How does an antibody hold a greasy patch bordered by charges? It must cover the hydrocarbon closely while leaving each charged group with water or a partner. That is the problem at this site on a DUF1659 domain-containing protein from Eubacteriales.

The target sequence: MSINSTHAETAMVVRYQTGLNAEGLPLTRQKSLAKVKESAAIEEVYAVATALFSLLEYPIVEIRRNSSYILTEE

The starting antibody Fv: VH: QVQLVQSGAEVKKPGASVKVSCKASGYTSGASTINWMRQAPGQGLEWMGWIIILVEFTKYADKFQGRVTFTLDTSISTAYMELSRLRSDDTAVYYCARSKNLPLPLDYWGQGTLVTVSS VL: DVVMTQSPLSLPVTLGQPASISCRSSQSLVNRNGDTLLHWYLQKPGQSPQLLIYKASNRFSGVPDRFSGSGSGTDFTLKISRVEAEDVGVYYCMQTAKLPLTFGQGTKLEIK

All structures and binding effects here are computed, and none is measured. Binder residues carry HC or LC for the heavy or light chain, unprefixed residues belong to the target, and numbering runs sequentially along each chain.

A target helix displays Val45, Val48, Ala51, Leu52 and Leu55, with Leu33 and Val36 nearby and Glu44, Lys35, Lys37 and Glu57 around the rim. Each variant is compared with the working design, the best so far.

## HC 102 and LC 98

Imagine the starting design with HC Leu102→Asn and LC Lys98→Arg. How does its affinity compare? It is predicted to be far lower.

HC Leu102, in CDR-H3, rests against Ala51 and Leu52, while LC Lys98, in CDR-L3, forms a salt bridge with Glu57. The variant cannot be placed reliably on the target. Since arginine keeps the charge, the likelier culprit is a polar amide facing hydrocarbon, though the mutations are not tested separately.

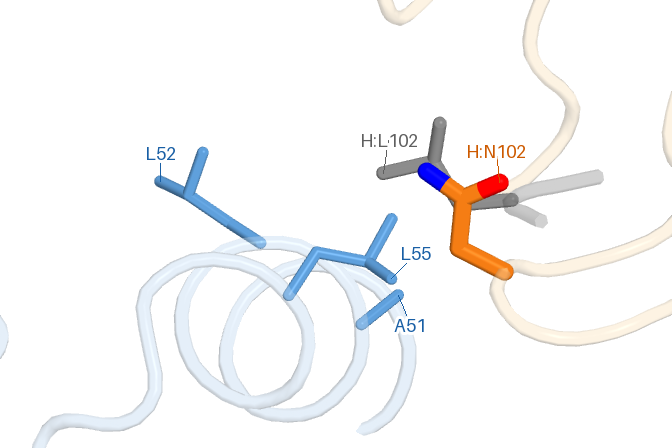
HC Leu102→Asn beside Ala51, Leu52 and Leu55, with the old side chain gray, the new one orange and target residues blue. Throughout, dashed lines are the polar contacts of just the one model drawn; the description keeps to bonds found in a majority of the models.

## HC 57 and LC 97

How does binding shift with HC Phe57→Arg and LC Ala97→Met? It is expected to weaken sharply.

HC Phe57, in CDR-H2, covers Lys31, Leu33 and Leu52, whereas LC Ala97 only grazes Leu55. No trustworthy complex emerges afterward. Arginine may be unwelcome beside leucines and a like-charged lysine, or methionine may lack room.

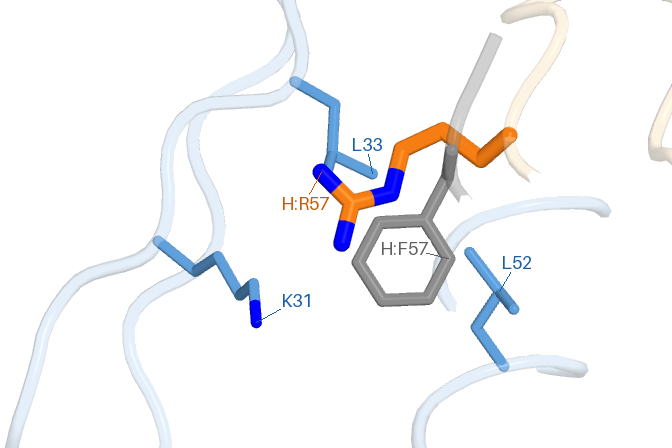
HC Phe57→Arg beside target Lys31, Leu33 and Leu52.

## HC 31 and HC 52

How does a variant with HC Ala31→Leu and HC Ile52→Tyr measure up? Its predicted affinity falls far short of the working design's.

The backbone of HC Ala31, in CDR-H1, hydrogen-bonds to Glu44, and HC Ile52 lies against target Leu52. Both replacements add bulk, which could push the loops off the helix, but the new geometry is too uncertain to confirm that.

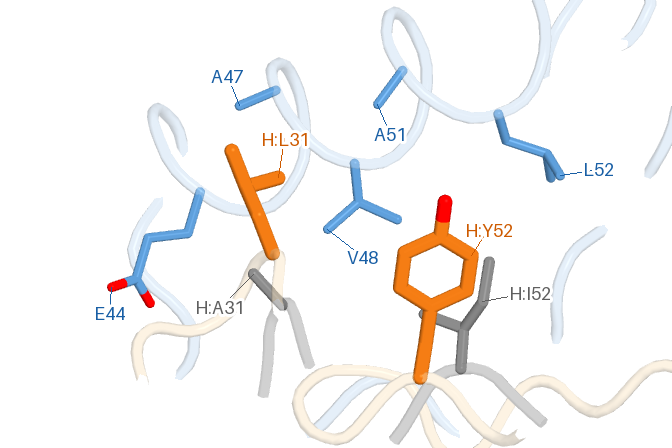
HC Ala31→Leu and HC Ile52→Tyr near target Glu44, Val48 and Leu52.

## HC 57 and HC 103

Do HC Phe57→Met and HC Pro103→Leu gain or lose affinity? They bring a predicted gain, and both enter the working design.

HC Pro103 has no steady contact, but leucine reaches Ala51 and Leu55. HC Met57 keeps Leu33 and Leu52 while letting go of Lys31. Elsewhere, HC Ile52 moves from target Leu52 to Val48, and LC Arg32 hydrogen-bonds to the Glu57 backbone. The bond from HC Ala31 to Glu44 disappears, as does a salt bridge from HC Glu56 to Lys35. Fuller coverage of the nonpolar helix plausibly outweighs those losses.

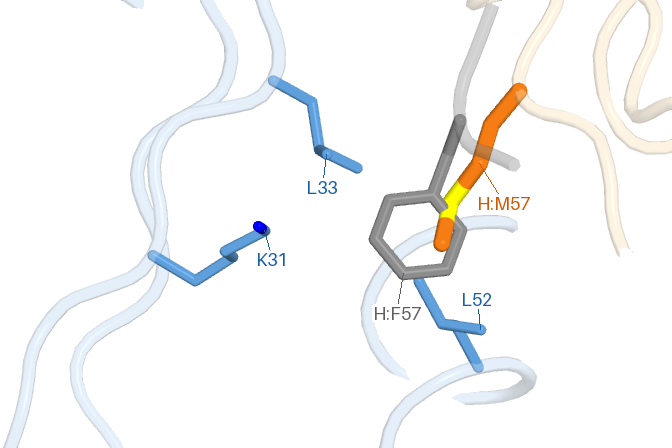
HC Phe57→Met beside target Lys31, Leu33 and Leu52.

## HC 52 and LC 98

Suppose we add HC Ile52→Leu and LC Lys98→Thr. Is affinity higher or lower? It is computed to be lower, so neither is kept.

Leucine meets Val48 just as isoleucine does. Threonine, short and neutral, loses the salt bridge to Glu57 and finds no lasting substitute. That loss is the most visible explanation, and a new hydrogen bond from framework HC Thr74 to Lys37 apparently does not compensate.

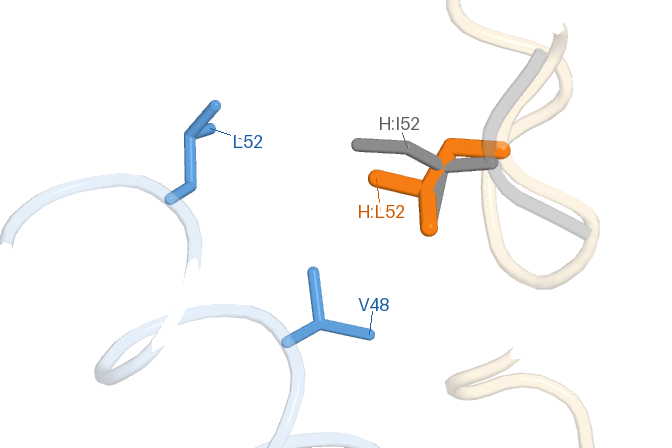
HC Ile52→Leu beside target Val48 and Leu52.

## HC 31 and HC 54

What happens to binding with HC Ala31→Ile and HC Leu54→Ile? It is predicted to weaken greatly.

HC Ala31 brushes Glu44, Ala47 and Val48, while HC Leu54, in CDR-H2, nestles among Val36, Glu44, Val45 and Val48. The variant finds no dependable fit. Isoleucine branches right next to the backbone, so it could crowd the alanine's space or fit the leucine's poorly. Equal size does not mean equal shape.

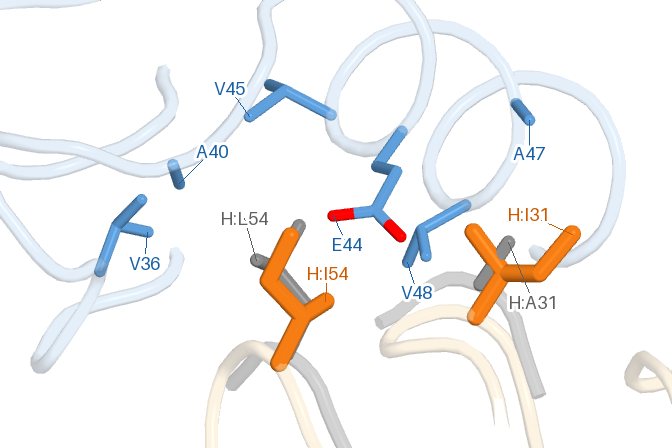
HC Leu54→Ile and HC Ala31→Ile near target Val36, Glu44, Val45 and Val48.

## HC 57 and LC 99

Where does a variant with HC Met57→Val and LC Leu99→Met stand? It falls short of the working design in modelled affinity.

Methionine at HC 57 spans Leu33 and Leu52, but valine touches only Leu33. At LC 99, both side chains contact Leu55. This suggests that HC 57 needs reach as well as nonpolar character, although the light-chain mutation may contribute.

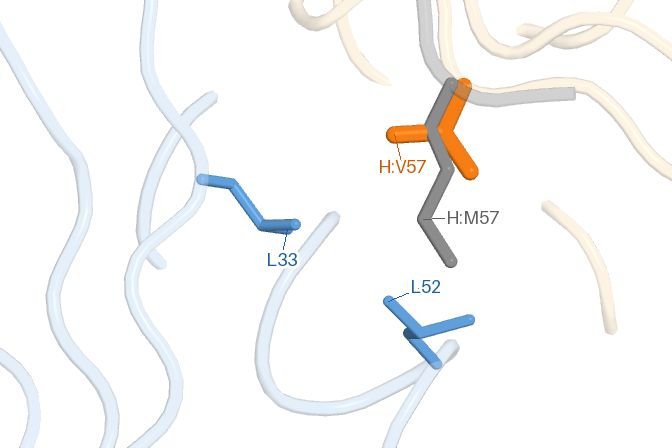
HC Met57→Val beside target Leu33 and Leu52.

## HC 50 and LC 33

Is affinity gained or lost with HC Trp50→Pro and LC Asn33→His? The prediction is a heavy loss.

HC Trp50 only skims Leu52 and Leu55, and LC Asn33, in CDR-L1, scarcely meets Ser54. Such light contacts do not explain the result, and the variant offers no reliable structure. Perhaps proline, which removes a large ring and a backbone hydrogen-bond donor, disturbs the support for CDR-H2.

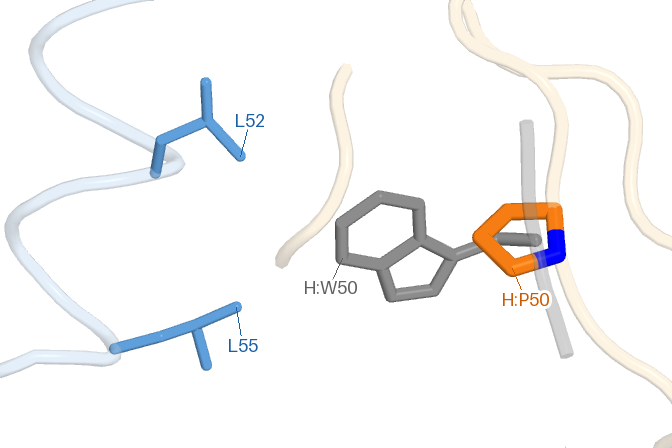
HC Trp50→Pro beside target Leu52 and Leu55.

## HC 29 and HC 54

Picture the working design with HC Ser29→Gly and HC Leu54→Phe. How does its affinity compare? It is computed to be much lower.

HC Ser29 lies against Glu44, and HC Leu54 sits among the target's valines. The new contacts cannot be assigned with confidence. Phenylalanine is suitably nonpolar, but its rigid ring may not fit there, and glycine may loosen CDR-H1.

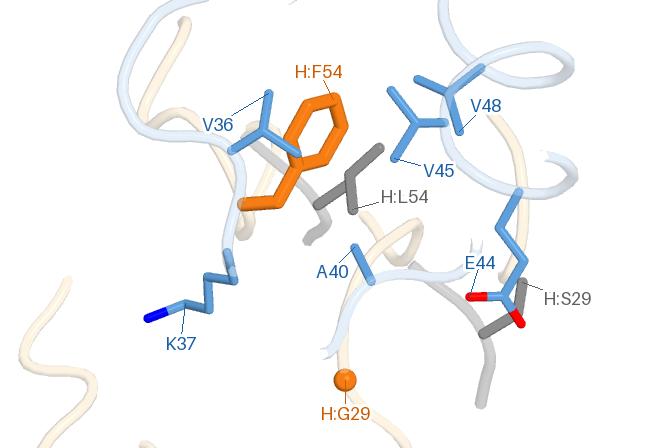
HC Leu54→Phe and HC Ser29→Gly near target Val36, Glu44, Val45 and Val48.

## Amides at HC 30 and HC 54

Which way does binding move with HC Gly30→Asn and HC Leu54→Gln? It is expected to weaken, and the working design stands.

HC 30 loses its backbone hydrogen bond to Glu44. HC Gln54 keeps Val48 and gains a backbone-to-backbone hydrogen bond with Lys37, but gives up Val36, Glu44 and Val45. LC Arg32 also releases Glu57. The new bond seems poor payment for the lost packing and polar contacts.

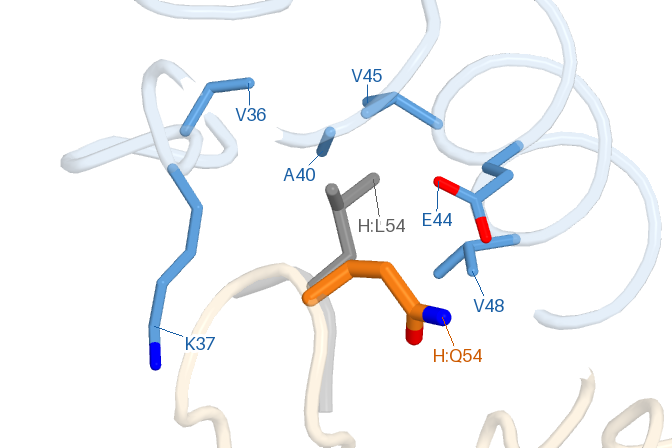
HC Leu54→Gln near target Val36, Lys37, Val45 and Val48.

## HC 30 and HC 54 again

How does the variant with HC Gly30→Asp and HC Leu54→Gly fare? Its predicted binding lags far behind the working design's.

No convincing arrangement emerges, so we reason from the old contacts. Aspartate brings negative charge to a position whose backbone bonds to the negative Glu44. Glycine at HC 54 removes the side chain that covers the valines. Either could be costly.

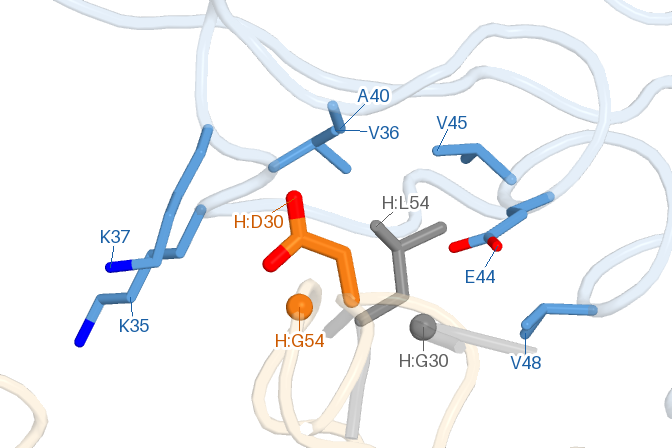
HC Leu54→Gly and HC Gly30→Asp near target Val36, Glu44, Val45 and Val48.

## HC 30 and HC 55

Do we gain or lose affinity with HC Gly30→Leu and HC Val55→Ile? We gain, by prediction, and carry both forward.

HC Leu30 preserves the backbone bond to Glu44 and lays its side chain against Lys37, Ala40 and Glu44. Remember that charged residues have hydrocarbon stems, too. HC Ile55 keeps valine's contact with Leu33 and adds Met12 and Val36.

Lys37 now hydrogen-bonds to the backbones of HC Ile53 and HC Leu54 and forms a salt bridge with HC Glu56. Although HC Leu54 loses Glu44 and HC Met57 loses Leu33, the pair appears to seat the binder more fully along this edge.

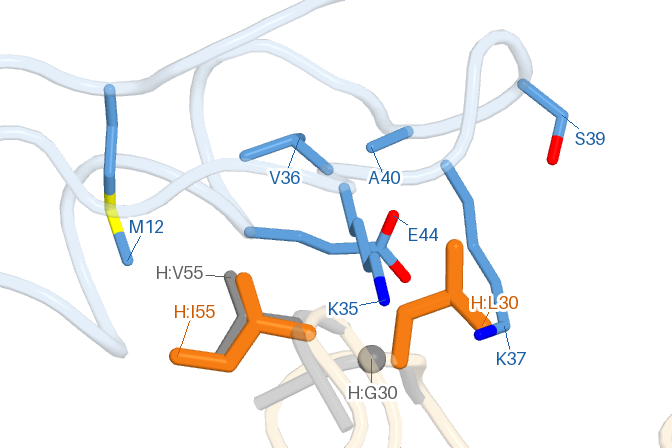
HC Val55→Ile and HC Gly30→Leu near target Met12, Val36, Lys37, Ala40 and Glu44.

## HC 52 and HC 55

Now imagine HC Ile52→Met with HC Ile55→Tyr. Where does affinity land? Far below the working design's, according to the prediction.

HC Ile52 touches Val48, and HC Ile55 fits against Met12, Leu33 and Val36. The variant has no clear placement. Tyrosine may be too large or too polar for that corner, while flexible methionine may brace the loop less well.

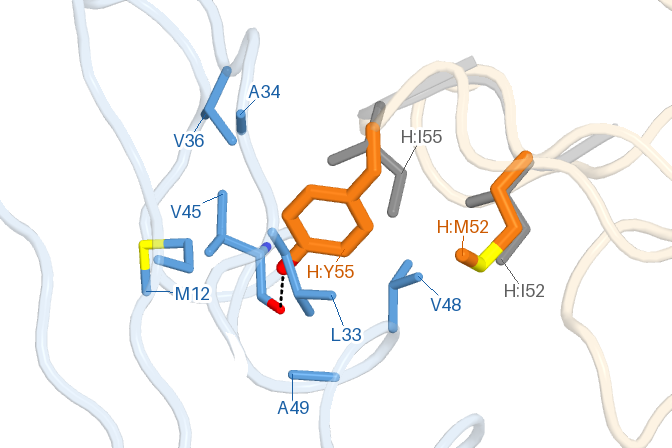
HC Ile55→Tyr and HC Ile52→Met near target Met12, Leu33, Val36 and Val48.

## HC 29 and HC 54 again

How does binding respond to HC Ser29→Asp and HC Leu54→Pro? It is expected to weaken severely.

HC Ser29 now hydrogen-bonds to Glu44, and HC Leu54 combines valine contacts with its backbone bond to Lys37. Without a credible new complex, we can only infer that aspartate repels Glu44, that proline distorts the loop, or both.

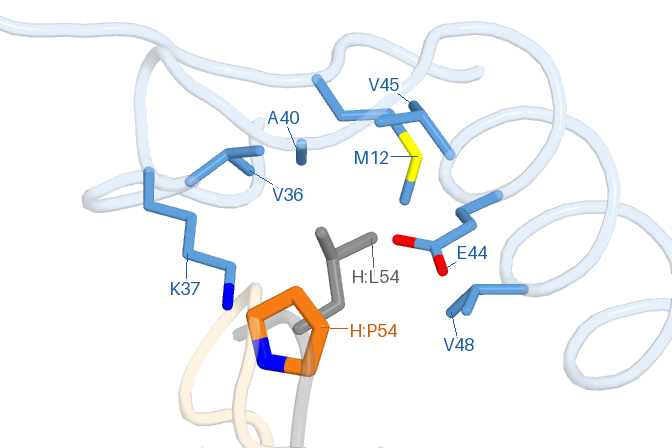
HC Leu54→Pro near target Val36, Lys37, Val45 and Val48.

## HC 31 and HC 102

How does a variant with HC Ala31→Tyr and HC Leu102→Trp compare? It trails the working design by a wide margin in computed affinity.

HC Ala31 now sits against Glu44, and HC Leu102 against Ala51, Leu52 and Leu55. Where the new rings would lie is uncertain. Both positions already meet the helix, so large aromatics may simply have nowhere to go.

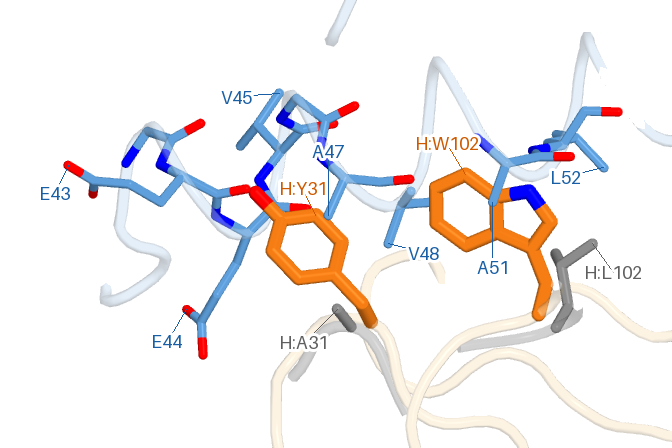
HC Leu102→Trp and HC Ala31→Tyr, overlaid on the working design's pose, near target Glu44, Ala51 and Leu52.

## LC 96 and LC 101

Do LC Thr96→Asn and LC Leu101→Phe raise or lower affinity? They are predicted to raise it, and both are kept.

In CDR-L3, LC 96 grazes Leu55 before and after. LC Leu101 has no persistent contact, but phenylalanine reaches Leu55. Meanwhile, HC Leu54 loses its backbone bond with Lys37. A ring filling spare space is a reasonable explanation, though we cannot separate its effect from the asparagine's.

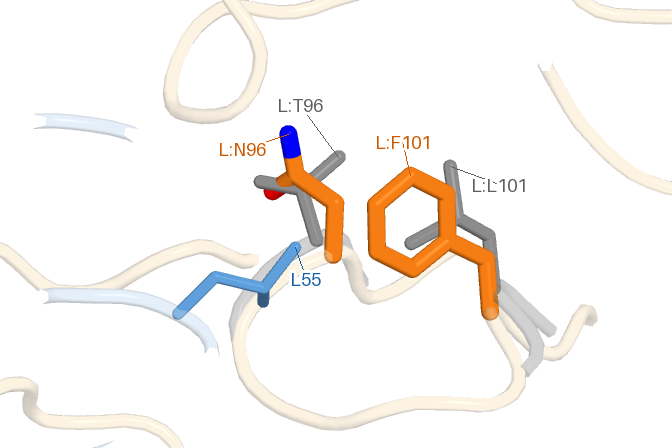
LC Thr96→Asn and LC Leu101→Phe beside target Leu55.

## What this target wants

The best design overall has this sequence: VH: QVQLVQSGAEVKKPGASVKVSCKASGYTSLASTINWMRQAPGQGLEWMGWIIILIEMTKYADKFQGRVTFTLDTSISTAYMELSRLRSDDTAVYYCARSKNLLLPLDYWGQGTLVTVSS VL: DVVMTQSPLSLPVTLGQPASISCRSSQSLVNRNGDTLLHWYLQKPGQSPQLLIYKASNRFSGVPDRFSGSGSGTDFTLKISRVEAEDVGVYYCMQNAKLPFTFGQGTKLEIK

It carries HC Gly30→Leu, HC Val55→Ile, HC Phe57→Met, HC Pro103→Leu, LC Thr96→Asn and LC Leu101→Phe. Its predicted binding is far better than the starting design's, with moderate confidence in the modelled interface.

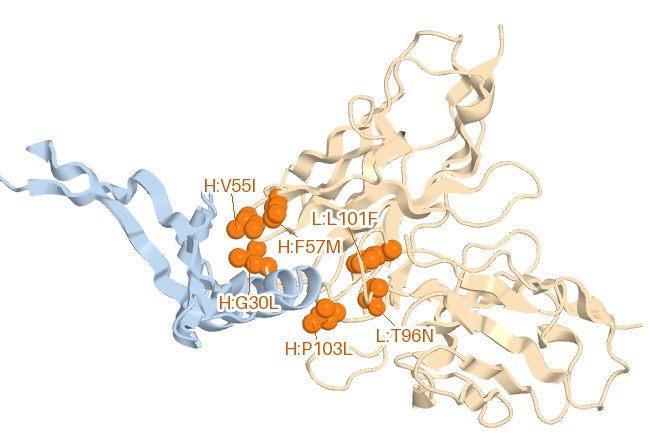
The final complex, with the target pale blue, the binder pale orange and side chains that differ from the start as orange spheres.

So what should you take away? Because the mutations come in pairs, preferences at single positions remain inferences. The predictions favor medium-sized nonpolar side chains across the center: HC Leu54 among the valines, HC Ile52 on Val48, HC Ile55 on Leu33 and Val36, HC Met57 reaching Leu52, and HC Leu102 and HC Leu103 around Ala51. LC Leu99 and LC Phe101 help enclose Leu55.

At the rim, they favor partners for the charges: LC Lys98 for Glu57, HC Glu56 and the HC Ile53 backbone for Lys37, and the HC Leu30 backbone for Glu44, with its side chain packed alongside.

They disfavor the variants that replace HC Leu54, enlarge HC Ala31, put acids near Glu44, bring polar groups onto the greasy patch or introduce proline into CDR-H2. Above all, they favor extending nonpolar side chains into unused space over forcing large rings into positions that already fit.